The target is a bacterial DNA-binding transcriptional regulator of the PadR family.

Target sequence: MSMQEPTFLVLTTLAGPPLHGYGIMQAVAELSDGTVTIRPGTLYAALDRLTGEGVVEVAREEHTSGGRLRRYYQLTPHGSQMLHTEAQHRRRLAGIAVRRLSALGGPSATAPVPHPA

Starting minibinder sequence: SEKRRQFLAEARARFRKYGVSAREGRAVERATATWSDPIAGALLDHVEAEENKPGGIQNPRDFLRAVAQFRRMLQ

In silico complex, binder last:
């Protein structure tokens, strides 16, 4: 089953130092150049689900000045493997697309070459 | 609730710091009253991120702008 793009981006943001929920939202927007934004409610529902599936976990908590707990998330080993597998699959498919586009004869000063002709 | 009290303590400290009027502070409190605890916490995290940028938050208008930015993210 293919992983949905917002989930892929969330897991990708966690392939690094742990992040709290707001930090994940920022990182998803940055990684996608603003083309994917995750609403806060959708993000926290996804984090709850991914935690229950053993894909992510709470790495640590810290108290803010008002005593509020801020949770930082990280990938589990299972989550890291899932992300790695999905990333490699996407890399392979992207390579296929590039190769097939190149086989159309590339840019031509006159007309495109029919494929395959 | 305990998490609501913690949110309000952080928010009110900022109302004092930036000079947010009583009327405007109450409006922020009302707007956030129905939010889940993670969402209310994320507002404060957003404000903190804005405070750490060059120029930061320097006055009540900057603070209220940051609140408005976060509210748009909810939509």
């Amino acid at each position: 089953m293919s992983m949905q793009e917002p989930t892929f981006l969330v897991l990708t943001t966690l392939a690094g130092p742990p992040l709290h929920g707001y930090g994940i939202m920022q990182a998803v927007a940055e990684l996608s150049d603003g083309t994917v934004t995750i609403r806060p409610g959708t993000l926290y529902a996804a984090l709850d689900r991914l935690t229950g599936e053993g894909v992510v976990e709470v790495a640590r908590e810290e108290h803010t000045s008002g005593g509020r707990l801020r949770r930082y998330y990280q990938l589990t080993p299972h989550g890291s493997q899932m992300l790695h597998t999905e990333a490699q699959h996407r890399r392979r498919l992207a390579g296929i697309a590039v190769r097939r586009l190149s086989a159309l004869g590339g840019p031509s000063a006159t007309a495109p070459v029919p494929h395959p002709a | 609730s305990e998490k609501r009290r913690q949110f309000l303590a952080e928010a009110r400290a900022r109302f004092r710091k930036y000079g947010v009027s009583a009327r405007e502070g109450r409006a922020v409190e009302r707007a956030t009253a129905t939010w889940s605890d993670p969402i209310a916490g994320a507002l404060l995290d957003h404000v903190e991120a804005e405070e750490n940028k060059p120029g930061g938050i320097q006055n009540p208008r900057d603070f209220l702008r940051a609140v408005a930015q976060f509210r748009r993210m909810l939509q």

All structures and binding outcomes here are computed predictions, with no measured affinities behind them.

Q: What does Glu48Gln, in the binder's third helix, do in the first trial?

A: The predicted effect is negative. Glu48 forms a salt bridge with Arg70 on a target strand. Glutamine is about the same size and still hydrogen-bonds to that arginine, but it has no charge, which suggests that the charge pairing matters. The starting design remains the running best.

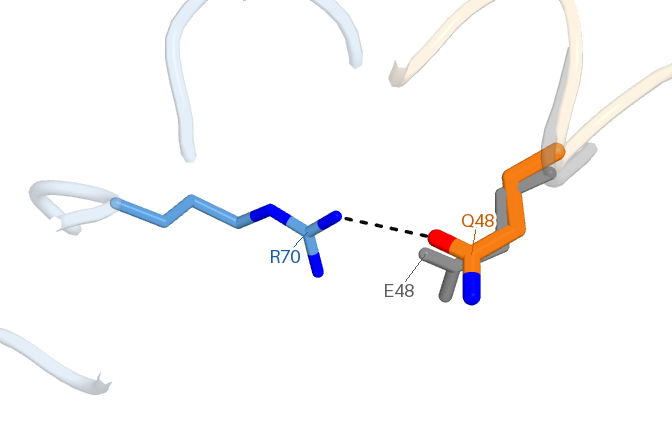
Glu48Gln beside target Arg70, with the old side chain in gray, the new one in orange and target residues in blue. These views use one predicted model apiece and draw its polar contacts as dashes; only those that persist from model to model count as bonds in the text.

Q: What happens when the binder takes Asp45Glu in its third helix together with Leu74Phe in its fourth?

A: The predicted effect is strongly negative, and both mutations are dropped. In the running best, Asp45 rests against the target's His20 and Tyr22 and forms salt bridges with Arg68 and Arg70, while Leu74 lies against target Pro40. The variant has no reliable bound structure. Either larger side chain might crowd its site, but this trial cannot separate them.

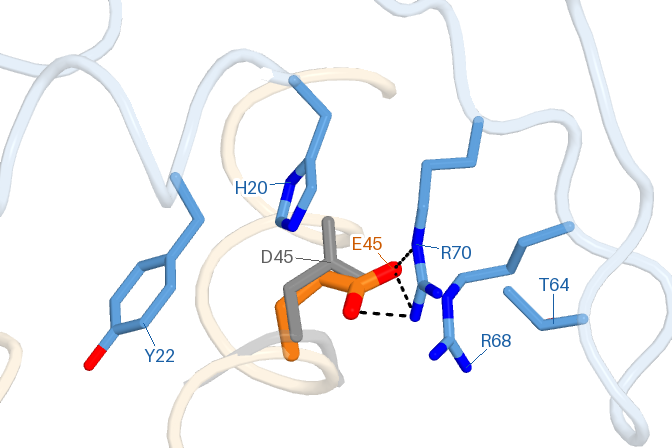
Asp45Glu with target His20, Tyr22, Thr64, Arg68 and Arg70.

Q: How does Glu24Gln, in the binder's second helix, fare?

A: The predicted effect is neutral. Neither side chain stays in contact with the target, so removing this charge plausibly has little bearing on the interface. The running best keeps Glu24.

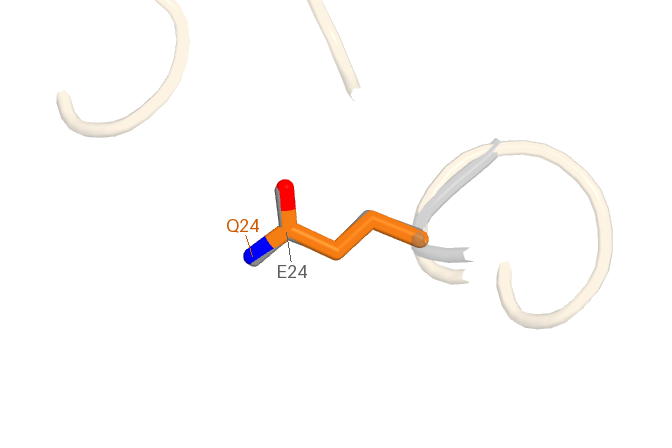
Glu24Gln, with no target residue near enough to be shown.

Q: What comes of Ala42Gln in the binder's third helix?

A: The predicted effect is negative, so alanine stays. Ala42 only grazes the target's Tyr22, Met25 and Tyr44. Glutamine reaches target Pro40 and Tyr44, and binder Met73 gains contact with target Met25. The added contact does not pay off, perhaps because a polar amide gives up favorable interactions with water to sit among largely nonpolar side chains.

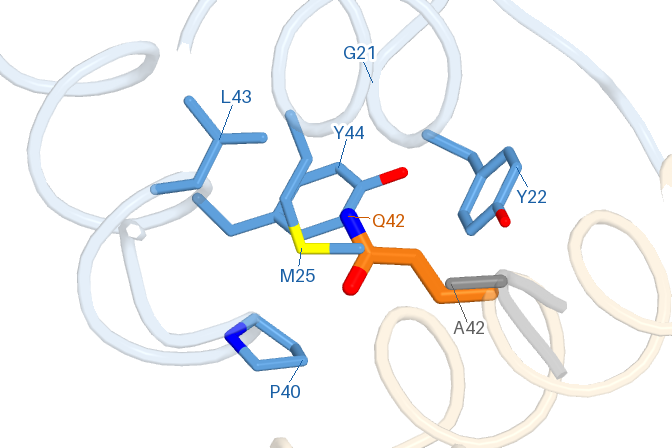
Ala42Gln among target Gly21, Tyr22, Met25, Pro40, Leu43 and Tyr44.

Q: What does Ala49Ser do, farther along the same binder helix?

A: Its predicted effect is neutral, and it is not carried forward. Serine keeps alanine's contact with target Tyr22 and adds a hydrogen bond to target Gln26. That bond may simply replace one that water would otherwise provide.

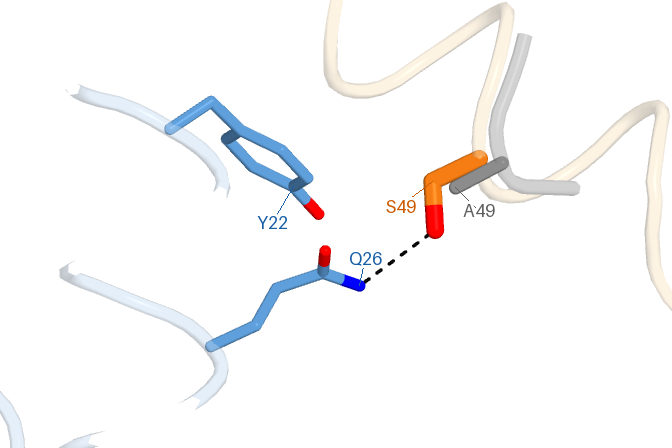
Ala49Ser beside target Tyr22 and Gln26.

Q: How does the binder respond to Ala42Glu?

A: With a strongly negative predicted effect, which leaves the running best unchanged. Where alanine only brushes the target's Tyr22, Met25 and Tyr44, glutamate presses against them and hydrogen-bonds to Tyr44. It has no positive partner among these residues, however. Partly burying a charge generally costs more than burying a neutral amide, which could explain why it fares worse than glutamine.

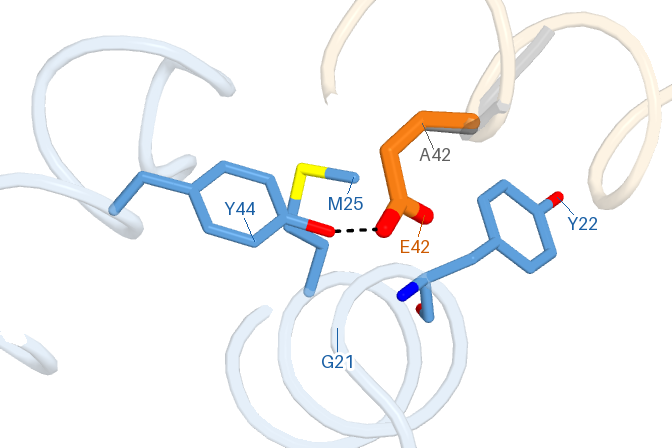
Ala42Glu with target Gly21, Tyr22, Met25 and Tyr44.

Q: What is the result of Glu48Asp in the binder's third helix?

A: The predicted effect is negative, and Glu48 stays. Both acids form a salt bridge with target Arg70, so the contacts alone do not explain the difference. Aspartate may reach the arginine at a poorer angle, and it is generally less suited to the body of a helix. Taken with Glu48Gln, this suggests that both charge and length count here.

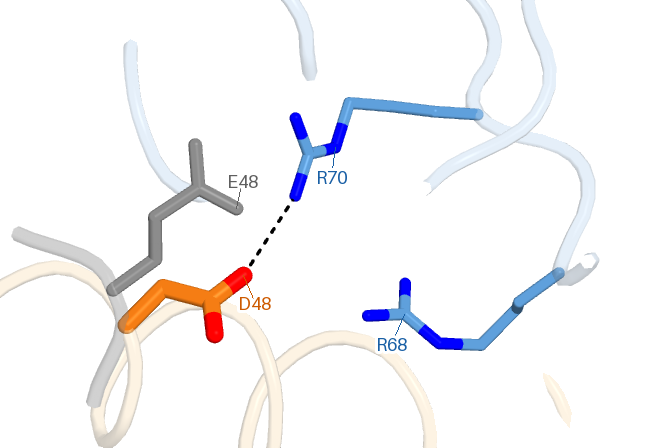
Glu48Asp near target Arg68 and Arg70.

Q: What about Leu44Ala, also in the binder's third helix?

A: Here the predicted effect is strongly negative, so leucine is retained. Leu44 lies against target Arg68, which alanine can hardly reach. Arginine has a hydrocarbon stretch beneath its charged tip, and leucine probably supplies a nonpolar surface for it to rest on.

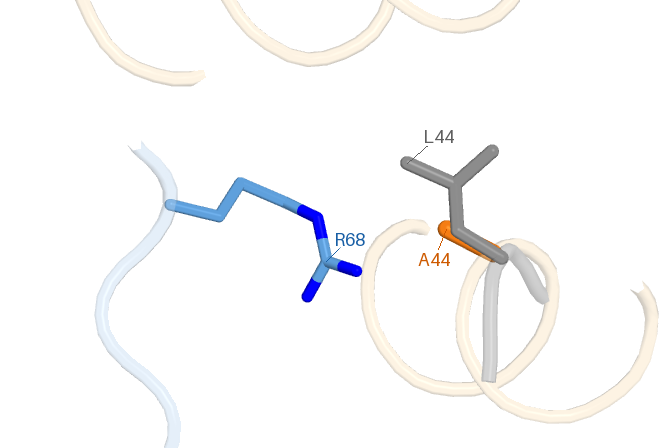
Leu44Ala beside target Arg68.

Q: What happens with His46Tyr and Glu48Phe together in that binder helix?

A: The pair has a strongly negative predicted effect and is discarded. In the running best, His46 both leans on and hydrogen-bonds to target Tyr22, and Glu48 pairs with target Arg70. No dependable bound arrangement emerges for the variant. Phenylalanine cannot form the salt bridge, and tyrosine may be too large for histidine's place, but the share of each mutation is unknown.

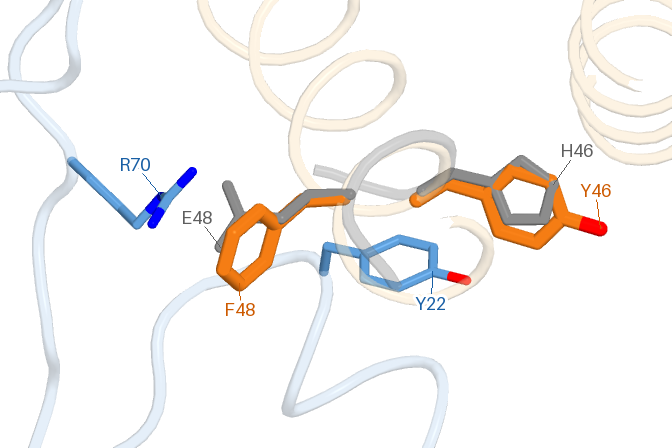
His46Tyr and Glu48Phe laid onto the earlier design's pose, with target Tyr22 and Arg70.

Q: How does Gly41Asp, early in the binder's third helix, turn out?

A: The predicted effect is negative, and glycine remains. Gly41 only skims target Arg68. Aspartate makes glancing contact with target Arg68 and Leu69 without forming a salt bridge. Meanwhile, binder Glu10 settles against Arg68 and loses its hydrogen bond to target Thr64. The new acid may disturb its neighbors while gaining no firm partner of its own.

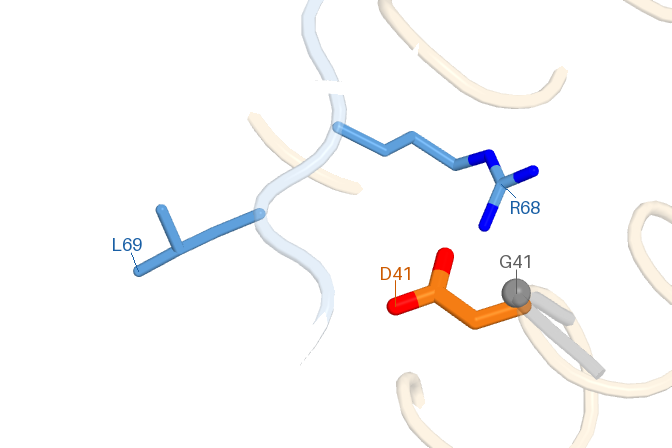
Gly41Asp near target Arg68 and Leu69.

Q: What does Leu44Asp do to the binder?

A: Its predicted effect is strongly negative, so Leu44 stays again. Aspartate keeps contact with target Arg68 and adds a salt bridge to it, but binder Glu10 loses both its own bridge to Arg68 and its hydrogen bond to target Thr64. The acids may be competing for the same arginine. As with alanine, leucine's broad nonpolar surface is also gone.

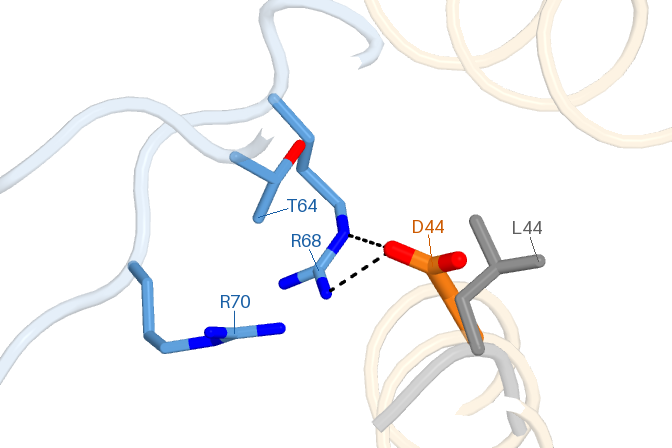
Leu44Asp with target Thr64, Arg68 and Arg70.

Q: How do Gln6Asn in the binder's first helix and Phe70Met in its fourth fare together?

A: Their combined predicted effect is negative, and neither is kept. Gln6 lies along the target's Gly66, Gly67 and Arg68 and hydrogen-bonds to the Gly67 backbone. The shorter asparagine loses that bond and only grazes those residues. Binder Phe70 sits against target Pro40, whereas methionine contacts target Tyr22 instead. Either change, or both, could be responsible.

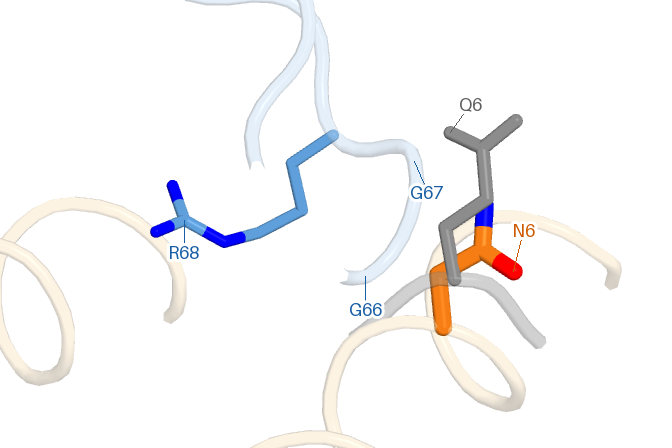
Gln6Asn beside target Gly66, Gly67 and Arg68.

Q: What follows from Glu10Lys in the binder's first helix?

A: A strongly negative predicted effect, and the running best is unchanged. Glu10 hydrogen-bonds to target Thr64, touches Gly66 and forms a salt bridge with Arg68. With lysine, the binder cannot be placed on the target with confidence. Repulsion between lysine and the target's arginine is a likely cause.

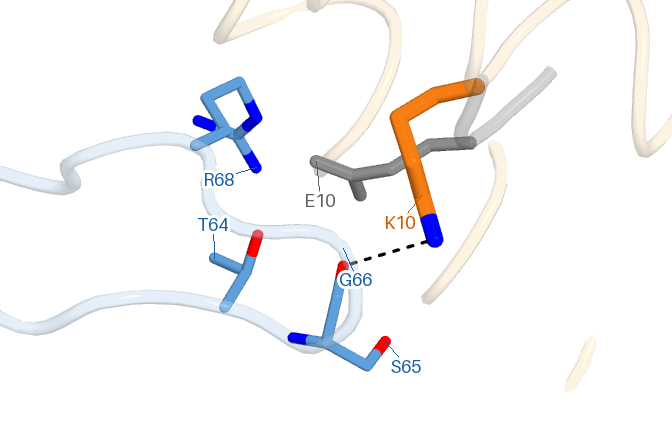
Glu10Lys with target Thr64, Ser65, Gly66 and Arg68.

Q: And what follows from Glu10Asp at the same binder position?

A: The predicted effect is positive, and this variant becomes the running best. Aspartate gives up the hydrogen bond to target Thr64, but keeps the Gly66 contact and the Arg68 salt bridge, and now also rests against Arg68. Binder Gln6 gains a hydrogen bond to the backbone of target Leu69. The shorter acid may let the first helix fit more snugly against this strand while preserving the charge pairing.

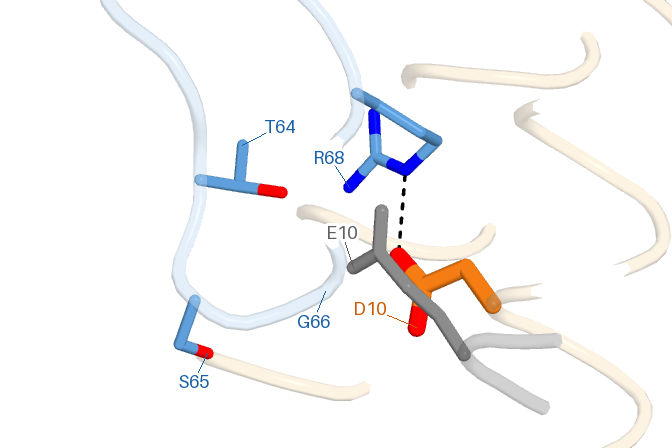
Glu10Asp with target Thr64, Ser65, Gly66 and Arg68.

Q: With Asp10 in place, what does Leu74Ile do in the binder's fourth helix?

A: The predicted effect is negative, so the running best keeps Leu74. Both side chains touch target Pro40, but with isoleucine the neighboring binder residue Met73 loses its own contact with that proline. Isoleucine branches closer to the backbone, which may shift how the end of the helix sits.

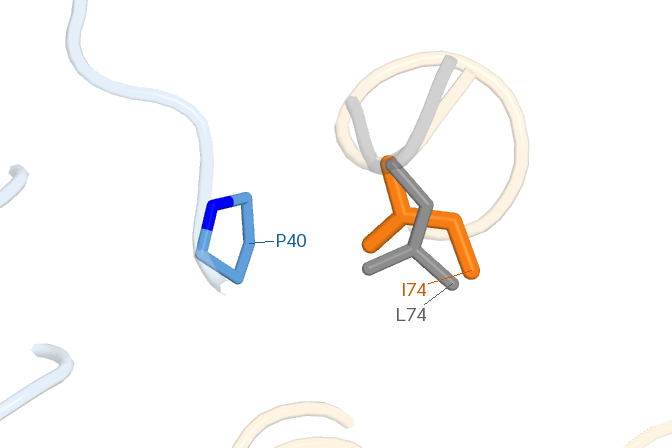
Leu74Ile beside target Pro40.

Q: How does Leu44Lys in the binder's third helix compare with the running best?

A: Its predicted effect is strongly negative, and it is set aside. Leucine's contact with target Arg68 gives way to a complex too uncertain to interpret. Lysine would bring a positive charge next to that arginine. Since small, acidic and basic replacements all fare much worse, this position appears to need nonpolar bulk.

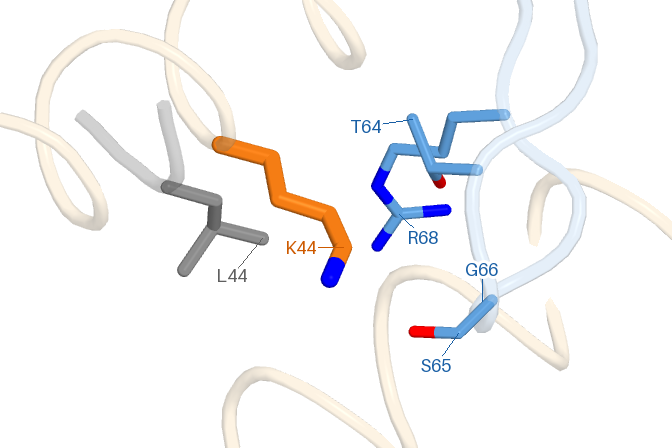
Leu44Lys near target Thr64, Ser65, Gly66 and Arg68.

Q: What does the trial of Ala42Met in the binder show?

A: The predicted effect is positive, and Met42 joins Asp10 in the running best. Alanine has little contact with the target, whereas methionine nestles against Gly21, Tyr22, Met25, Pro40 and Tyr44, all in target helices. Glutamine and glutamate also reach into this patch yet fare worse than alanine, so length alone is not enough. Methionine probably succeeds because it fills the space with a flexible, nonpolar chain.

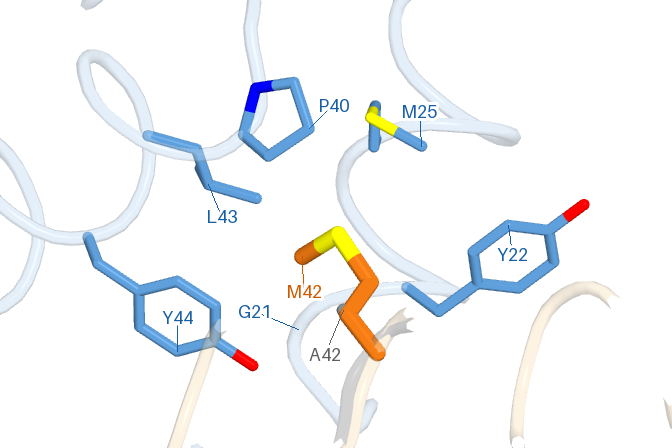
Ala42Met among target Gly21, Tyr22, Met25, Pro40, Leu43 and Tyr44.

Q: What happens with Lys3Arg, near the start of the binder's first helix?

A: The predicted effect is neutral, and lysine is kept. Lys3 only brushes target Leu69. Arginine lies against it and forms a salt bridge with target Glu61, but also comes close to the positively charged target Arg71. Binder Asp45 loses its close packing with target Arg70 as well. These gains and losses may cancel.

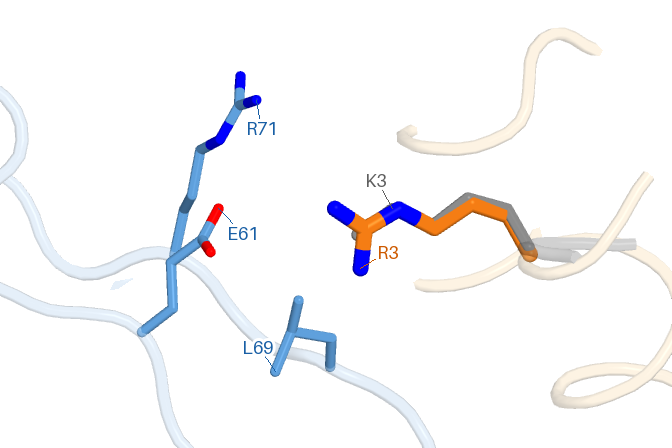
Lys3Arg with target Glu61, Leu69 and Arg71.

Q: What do Pro38Asp and Ile39Val do together at the start of the binder's third helix?

A: The predicted effect is positive, and both enter the running best. Aspartate touches target Tyr44, as proline does. Valine keeps isoleucine's contact with target Pro40 but not the one with Tyr44, and binder Lys3 now sits near the like charge of target Arg71. These contacts do not explain the gain. Aspartate often stabilizes the start of a helix, but neither mutation is tried alone, so neither can take the credit.

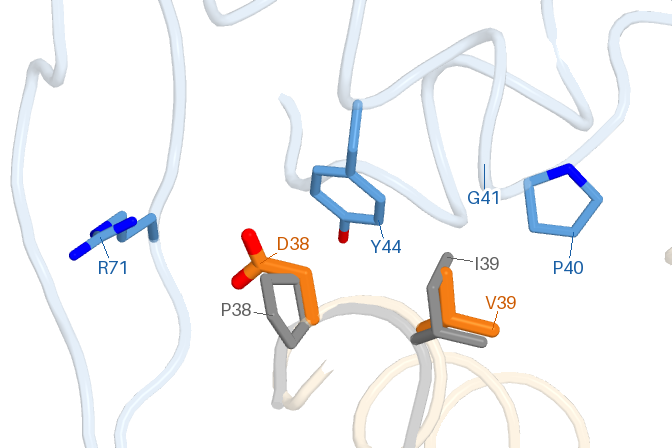
Pro38Asp and Ile39Val with target Pro40, Gly41, Tyr44 and Arg71.

The best design overall carries Glu10Asp, Pro38Asp, Ile39Val and Ala42Met. It is predicted to bind far better than the starting design, and its interface is modelled with confidence.

Final sequence: SEKRRQFLADARARFRKYGVSAREGRAVERATATWSDDVAGMLLDHVEAEENKPGGIQNPRDFLRAVAQFRRMLQ

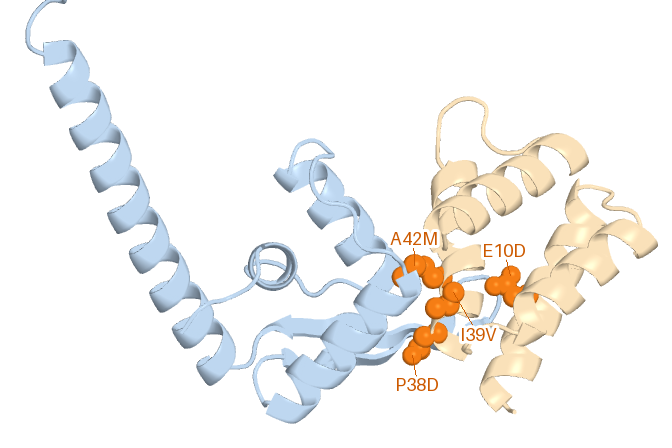
The final complex, with the target in pale blue, the binder in pale orange and the side chains that differ from the start as orange spheres.

Q: What does this target want from a binder?

A: At the target's Arg68 and Arg70, the predictions favor well-placed acids alongside nonpolar support. On the binder, that means a short aspartate at position 10, a longer glutamate at 48 and leucine at 44 against Arg68. Binder Asp45 bridges both arginines, and Gln6 hydrogen-bonds to the target's strand backbone, though these two are changed only in paired trials. Binder position 41 does better as glycine than as aspartate.

On the target's helical patch around Tyr22, Met25, Pro40 and Tyr44, the predictions favor a long, nonpolar methionine at binder position 42. Binder His46 and Ala49 meet Tyr22, with serine tolerated at 49. Binder Val39, Phe70, Met73 and Leu74 surround Pro40, with leucine preferred to isoleucine at 74. Binder Asp38 and Val39 are supported only as a pair.

The predictions argue against lysine at binder positions 10 and 44, small or charged residues at 44, polar or acidic residues at 42, and shortening or neutralizing the acid at 48. An added hydrogen bond or salt bridge does not by itself improve predicted binding, especially where it seems to bury a charge or displace an existing interaction.